# Designing a minibinder for a cobalamin B12-binding domain-containing protein from Priestia

Target, the Priestia cobalamin B12-binding domain-containing protein (possibly one domain of it): MLQRNRALLFCIEGEEHYLGIKMIAGLMREQGWEVKNLGANLPLPFALKSIERWDPDVVYLSISQVQLLPDLQKYIAEIESMPQHPLVLVGSRLLNTHDLSASGSSKIIFINHIQAFKD

Starting minibinder: MTARFERDPDGRYALVIRARNLSEAARVYRLVLEGPGVAIRYRALPDGSWEIRVYFRDAGDEAEARRLSSELLAYVEERLR

A model of the two together, with the target as the first chain:
């Protein structure tokens, strides 16, 4: 059976720091992933439509501002309710300075280093 | 892929799957969602592998939890071929 390796990357609405997802997109493409990088400041309805239409295996959300954490939880909850069930990753510099376990989902993974994308 | 059966400190039984990389982890994740688990947790490990934990709700005893775990693991392994 053919397995697609599709990754959808974006910054949630209000987040303008896009260089991190640009780097991650490049690394994933080097590993053979098909990547759609939707850039910064992506509204939730558009993110959900993109997931529905493209059916990614992985969704990578970027956030660097602590005031956006409540919005992040909303993105995660809505994505987890979709029948596509992509694996959700969160990339954030906040992982070095904050406990994000209170974001509420047992399915969340917080990535702040490149090694997670090797192989 | 490797797997083990475990009882966590909070008393729940879990099937713990170690996926070699993110691609395998994403495939395993979608497959375990089809099974009898009530909660799924996943995290990246320092060596680039991924850990996926599938918890079983009310496996009144260890034998039932082990049976569910074995059935789910066989299902996942067949689909990853």
């Amino acid at each position: 059976m053919l397995q697609r390796n599709r990754a959808l990357l974006f910054c949630i609405e209000g987040e303008e720091h896009y260089l991190g997802i640009k780097m991650i997109a490049g690394l994933m493409r080097e590993q053979g992933w098909e990547v759609k990088n939707l850039g910064a400041n992506l509204p939730l309805p558009f993110a959900l439509k993109s997931i529905e239409r493209w059916d990614p295996d992985v969704v990578y959300l970027s956030i660097s501002q602590v005031q956006l954490l409540p919005d992040l939880q909303k993105y995660i909850a809505e994505i987890e309710s979709m029948p596509q069930h992509p694996l959700v990753l969160v990339g954030s510099r906040l992982l070095n300075t904050h406990d994000l376990s209170a974001s509420g989902s047992s399915k969340i993974i917080f990535i702040n280093h490149i090694q997670a994308f090797k192989d | 892929m490797t797997a083990r059966f475990e009882r966590d400190p909070d008393g729940r039984y879990a099937l713990v799957i170690r996926a070699r990389n993110l691609s395998e982890a994403a495939r395993v994740y979608r497959l375990v969602l089809e099974g009898p688990g009530v909660a799924i947790r996943y995290r990246a490990l320092p060596d680039g592998s991924w850990e996926i934990r599938v918890y079983f709700r009310d496996a009144g005893d260890e034998a039932e939890a082990r049976r569910l775990s074995s059935e789910l693991l066989a299902y996942v392994e067949e689909r990853l071929r």

All structures and binding changes described here are computational predictions, not experimental observations.

## Trial 1

What does lysine in place of Arg27 do, when this arginine on the binder's first helix lies against target Gln3 and hydrogen-bonds to it?

The modelled interface holds about level, so the starting design remains the parent, the design on which changes are made. Lysine rests against target Leu2 instead, suggesting that the Gln3 bond is dispensable.

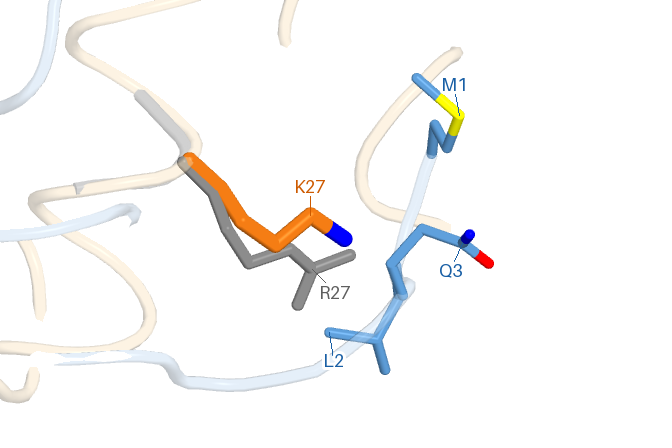
Lysine (orange) in place of binder Arg27 (gray), with target Met1, Leu2 and Gln3 (blue). Dashes in these pictures mark polar contacts in a single prediction; some don't hold up in repeat predictions, and the text doesn't count them.

## Trial 2

Binder Arg30 forms salt bridges with target Asp55 and Asp57 and hydrogen-bonds to the target backbone at Pro56 and Gln84. What follows from valine in place of Arg30?

The modelled interface deteriorates sharply, and no reliable binding arrangement emerges. Valine removes a positive charge near target Arg4, but losing the arginine's polar network probably far outweighs that relief.

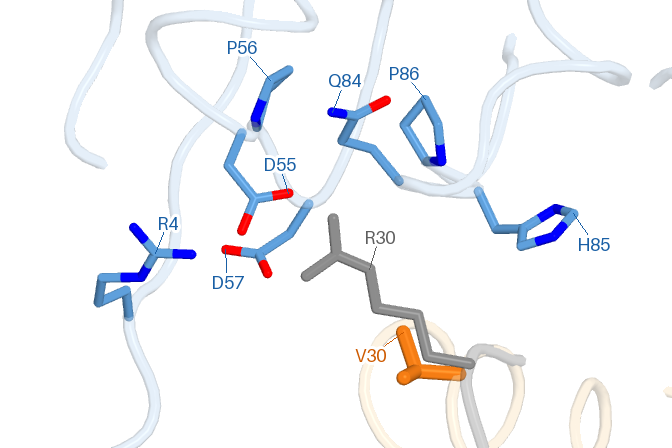
Valine in place of binder Arg30, overlaid on the parent's pose, near target Asp55, Pro56, Asp57 and Gln84.

## Trial 3

Ala44, on the binder's third strand, only grazes target Ile109 and Ala116. How does proline in place of Ala44 fare?

The modelled interface improves, and this design becomes the parent. Proline settles against target Ile109, Ile111 and Ala116, its ring probably covering nonpolar surface that alanine hardly reaches.

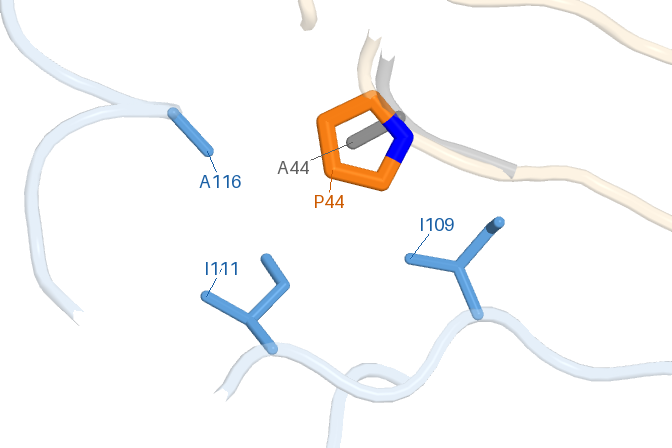
Proline in place of binder Ala44, with target Ile109, Ile111 and Ala116.

## Trial 4

On the same strand, binder Tyr42 contacts target Leu87, Lys107 and Ile109 and hydrogen-bonds to the backbone of Val88. What happens with lysine in place of Tyr42?

The modelled interface deteriorates. Lysine touches the same side chains but bonds to the target backbone at Lys107 instead of Val88. A flexible, charged chain likely suits this largely nonpolar patch less well than a ring.

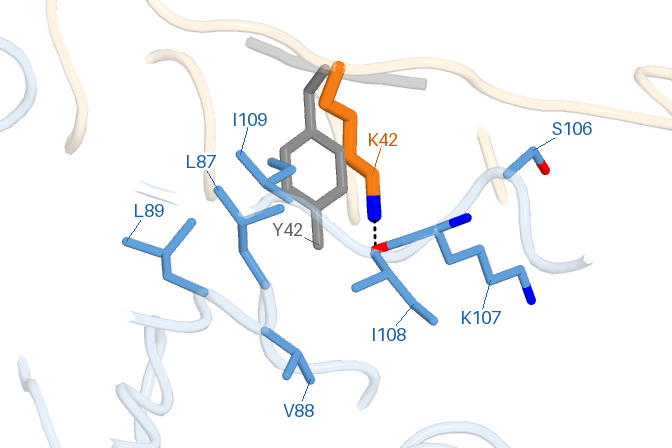
Lysine in place of binder Tyr42, with target Leu87, Val88, Lys107 and Ile109.

## Trial 5

What is the effect of threonine in place of Ser23, a binder helix residue that hydrogen-bonds to target Asn5?

With this change the modelled interface deteriorates. Threonine keeps the bond and adds packing against Asn5, so the contacts do not explain the result. Its branched side chain may sit less comfortably in the helix.

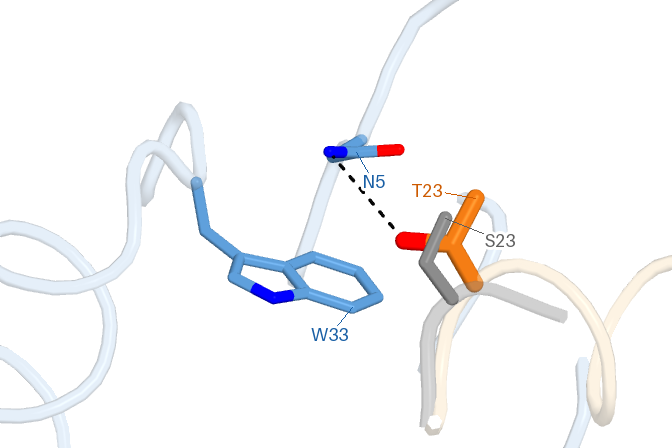
Threonine in place of binder Ser23, with target Asn5 and Trp33.

## Trial 6

Leu22, also in the binder's helix, nestles among target Trp33, Val58, Leu89 and Phe117. What comes of valine in place of Leu22?

The modelled interface deteriorates greatly, and the binder can no longer be placed with confidence. Valine is hydrophobic too, but probably too short to fill this pocket.

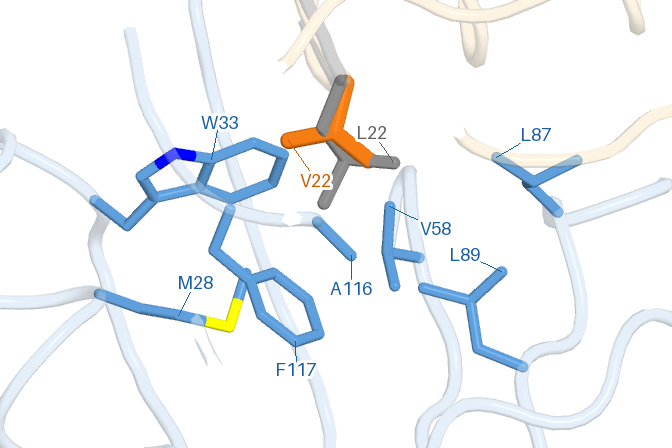
Valine in place of binder Leu22, with target Trp33, Val58, Leu89 and Phe117.

## Trial 7

Binder Leu22 occupies that pocket, Tyr42 lies over target Leu87, Lys107 and Ile109, and Pro44 meets target Ile109, Ile111 and Ala116. What if the binder takes tyrosine in place of Leu22, arginine in place of Tyr42 and alanine in place of Pro44?

A large deterioration of the modelled interface follows, leaving no dependable pose. Several hydrophobic contacts are plausibly disturbed at once. Trial 3 favors proline over alanine, but the share of each change here is unknown.

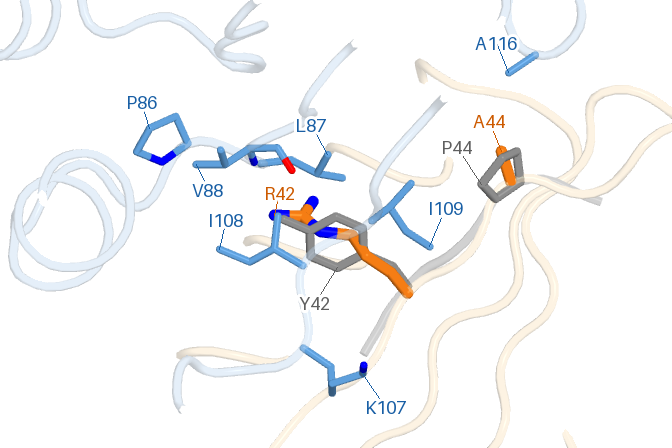
Arginine in place of binder Tyr42 and alanine in place of Pro44, overlaid on the parent's pose, near target Leu87, Ile109 and Ala116.

## Trial 8

Binder Ser23 hydrogen-bonds to target Asn5, while binder Leu45 and Asp61 make no consistent target contact. What results from glycine in place of Ser23, methionine in place of Leu45 and threonine in place of Asp61?

The modelled interface improves, and all three changes pass into the parent. Gly23 merely brushes target Asn5 and Trp33, while binder Arg30 gains contact with target His85 and no longer sits close to the like charge of target Arg4. Those new surroundings may help, but no single change can be credited.

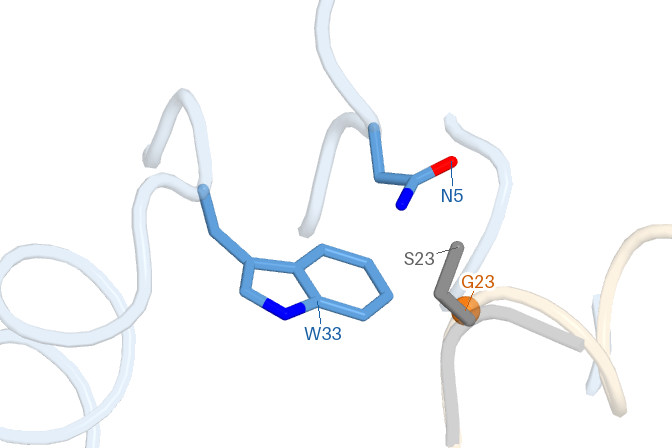
Glycine in place of binder Ser23, with target Asn5 and Trp33.

## Trial 9

From the binder's helix, Tyr29 leans on target Pro86, Leu87 and Lys107. How does the design respond to leucine in place of Tyr29?

The modelled interface deteriorates severely, with the binder's placement left uncertain. Spanning these target residues may take the broad, flat ring that leucine lacks.

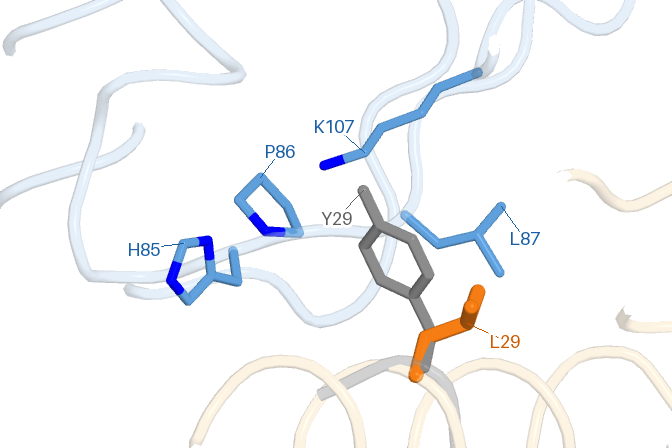
Leucine in place of binder Tyr29, overlaid on the parent's pose, near target Pro86, Leu87 and Lys107.

## Trial 10

Binder Ala25 skims target Leu87, binder Leu33 rests on target His85, and binder Pro46 has no lasting target contact. What do tyrosine in place of Ala25, lysine in place of Leu33 and methionine in place of Pro46 do together?

The modelled interface deteriorates. Tyr25 reaches target Leu87 and Ile109, Lys33 keeps the His85 contact, and Met46 stays free of steady contact. The binder shifts, however: its Leu22 loses target Val58, and its Tyr42 loses target Leu87 and the Val88 bond. The new ring may displace these anchors, although its effect is not isolated.

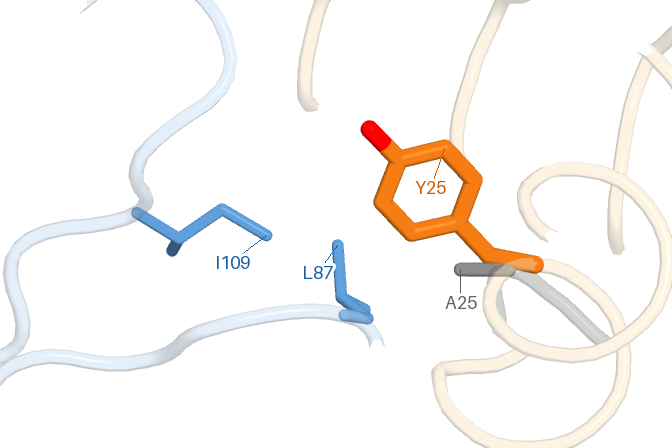
Tyrosine in place of binder Ala25, with target Leu87 and Ile109.

## Trial 11

Binder Arg30 pairs with target Asp55 and Asp57 and, like binder Leu33, touches target His85, while binder Arg43 just reaches target Ile109. What about leucine in place of Arg30, phenylalanine in place of Leu33 and isoleucine in place of Arg43?

The modelled interface deteriorates steeply, and no convincing complex is predicted. Losing Arg30 could be enough, as in trial 2, though the other changes may contribute.

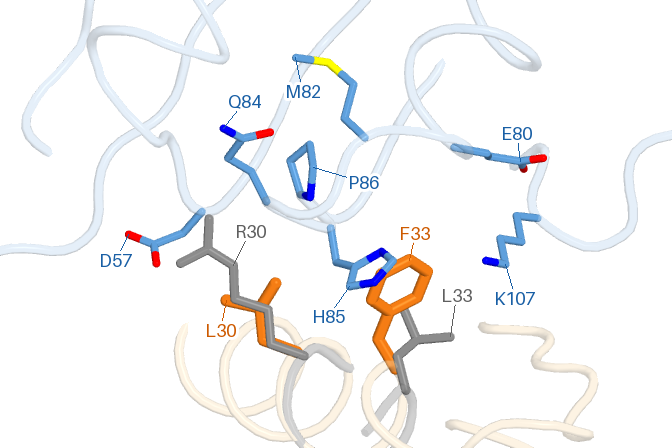
Leucine in place of binder Arg30 and phenylalanine in place of Leu33, overlaid on the parent's pose, near target Asp57, Gln84 and His85.

## Trial 12

What does arginine in place of Tyr29 do where the binder's ring meets target Pro86, Leu87 and Lys107?

The modelled interface deteriorates by a wide margin. Arginine hydrogen-bonds to the target backbone at His85 and Pro86 and touches His85 and Leu87. The pose moves, though, costing binder Ala26, Arg30 and Tyr42 their respective links to target Leu87, His85 and Val88. The new bonds apparently cannot repay the lost ring and altered fit.

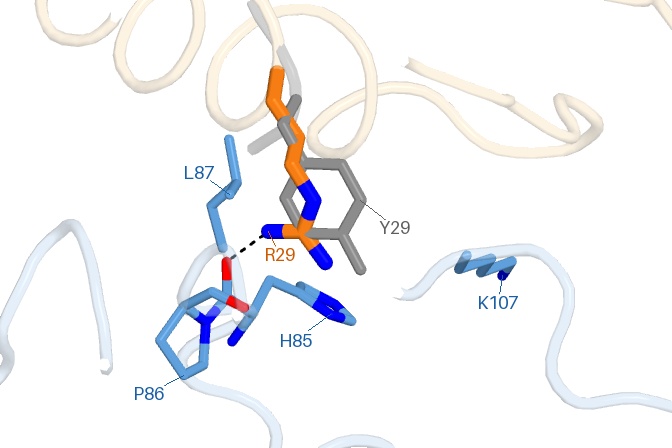
Arginine in place of binder Tyr29, with target His85, Pro86, Leu87 and Lys107.

## Trial 13

Ile40, on the binder's third strand, makes only glancing contact with target Ser106 and Lys107. What happens with valine in place of Ile40?

The modelled interface improves, and Val40 is carried forward. Valine only grazes target Ser106, so the contacts offer no clear explanation.

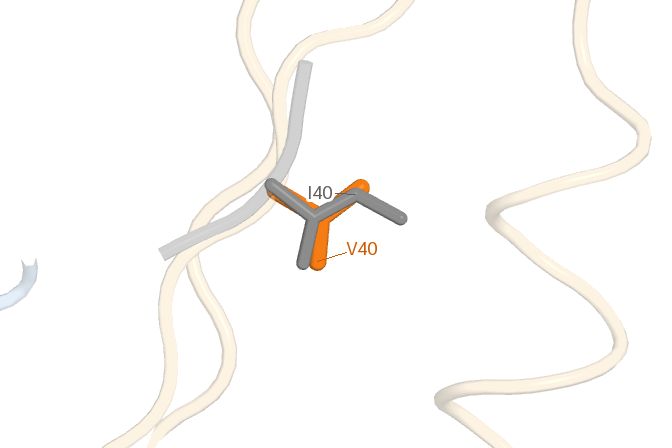
Valine in place of binder Ile40, with no target residue near enough to draw.

## Trial 14

In this parent, binder Tyr42 lies on target Leu87 and bonds to the backbone of Val88. How does alanine in place of Tyr42 compare?

Here the modelled interface deteriorates. Alanine touches only target Ile109, while binder Leu22 loses target Leu87 and binder Tyr29 loses target His85. Removing the ring seems to loosen neighboring contacts too.

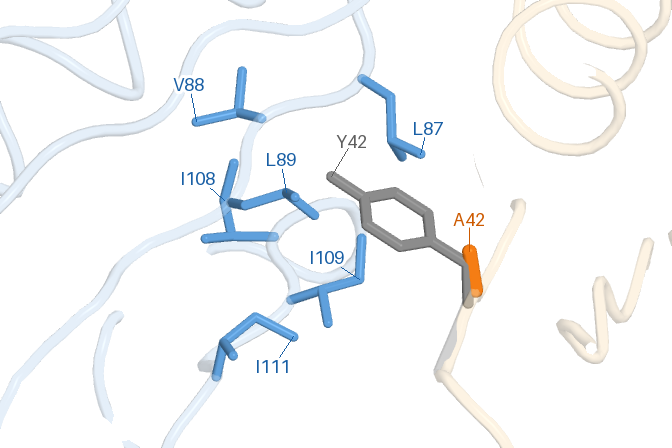
Alanine in place of binder Tyr42, with target Leu87, Val88 and Ile109.

## Trial 15

What follows from serine in place of Leu33, the binder helix residue resting against target His85?

The modelled interface improves, making this design the parent. Serine still touches His85, although binder Arg30 no longer does. A small polar group may suit this spot beside a target loop better than leucine, but the contacts alone do not show why.

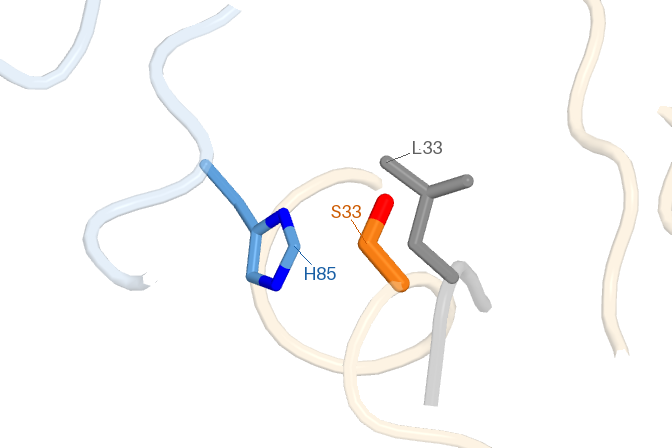
Serine in place of binder Leu33, with target His85.

## Trial 16

Binder Arg27 now hydrogen-bonds to target Asn5 as well as Gln3. What does lysine in place of Arg27 do in this setting?

The modelled interface is essentially unchanged, and the parent keeps arginine. Lysine retains only the Asn5 bond. Binder Val40 gains a backbone hydrogen bond to target Ser106, while binder Arg30 loses its salt bridge to target Asp57, so gains and losses may cancel.

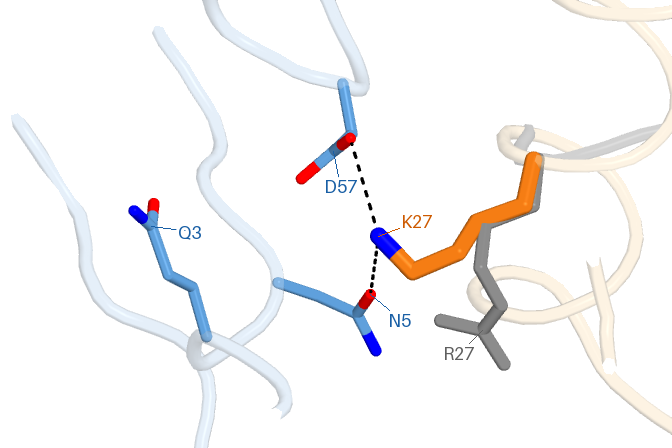
Lysine in place of binder Arg27, with target Gln3, Asn5 and Asp57.

## Trial 17

Ala26 on the binder's helix sits against target Asp57 and Leu87. What is the effect of leucine in place of Ala26?

The modelled interface deteriorates drastically, and no trustworthy pose is found. The helix probably lies too close to the target here to admit a bulky side chain.

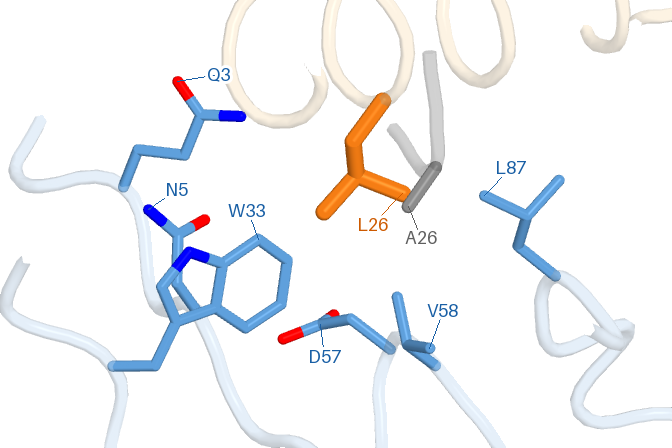
Leucine in place of binder Ala26, with target Asp57, Val58 and Leu87.

## Trial 18

Binder Tyr42 now contacts target Leu87, Lys107 and Ile109 and bonds to the target backbone at Val88 and Lys107. How does serine in place of Tyr42 fare?

The modelled interface deteriorates. Serine touches only target Ile109, the binder shifts, and its Leu22 loses target Leu87. A hydroxyl on so short a side chain presumably cannot match tyrosine's reach or packing.

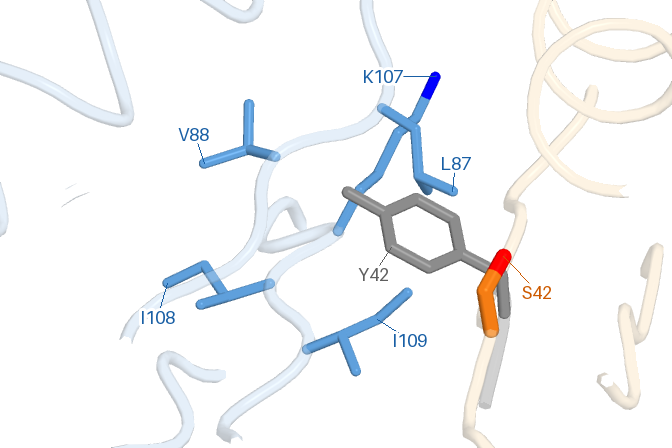
Serine in place of binder Tyr42, with target Leu87, Val88, Lys107 and Ile109.

## What this target wants from a binder

The best design comes from trial 15, and its modelled interface is greatly improved over the start. It carries Gly23, Ser33, Val40, Pro44, Met45 and Thr61.

Final sequence: MTARFERDPDGRYALVIRARNLGEAARVYRLVSEGPGVAVRYRPMPDGSWEIRVYFRDAGTEAEARRLSSELLAYVEERLR

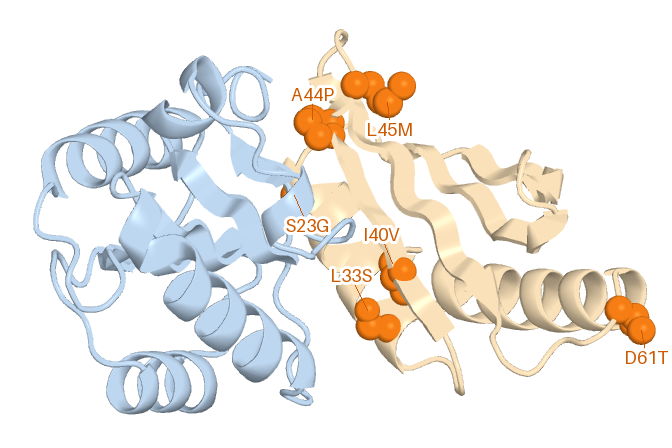
The final complex, with the target pale blue, the binder pale orange and the side chains that differ from the start as orange spheres.

The predictions favor a binder that presents a helix and a strand together. On the helix, they favor leucine at 22 for the target's pocket around Trp33 and Phe117, a small alanine at 26, tyrosine at 29 over target Pro86 and Leu87, and arginine at 30 for target Asp55 and Asp57. On the strand, they favor tyrosine at 42, which combines packing with bonds to the target backbone, and proline at 44 against target Ile109. Binder Trp50 also contacts target Leu89 and Ile109, but is never varied.

Smaller side chains are preferred at binder positions 33 (serine) and 40 (valine), while 27 accepts arginine or lysine. Gly23, Met45 and Thr61 are supported only as a group. The predictions argue against shortening Leu22, putting threonine at 23, adding bulk at 26, giving up the ring at 29 or 42, or making position 30 hydrophobic. New contacts are not expected to help when they come at the cost of these anchors.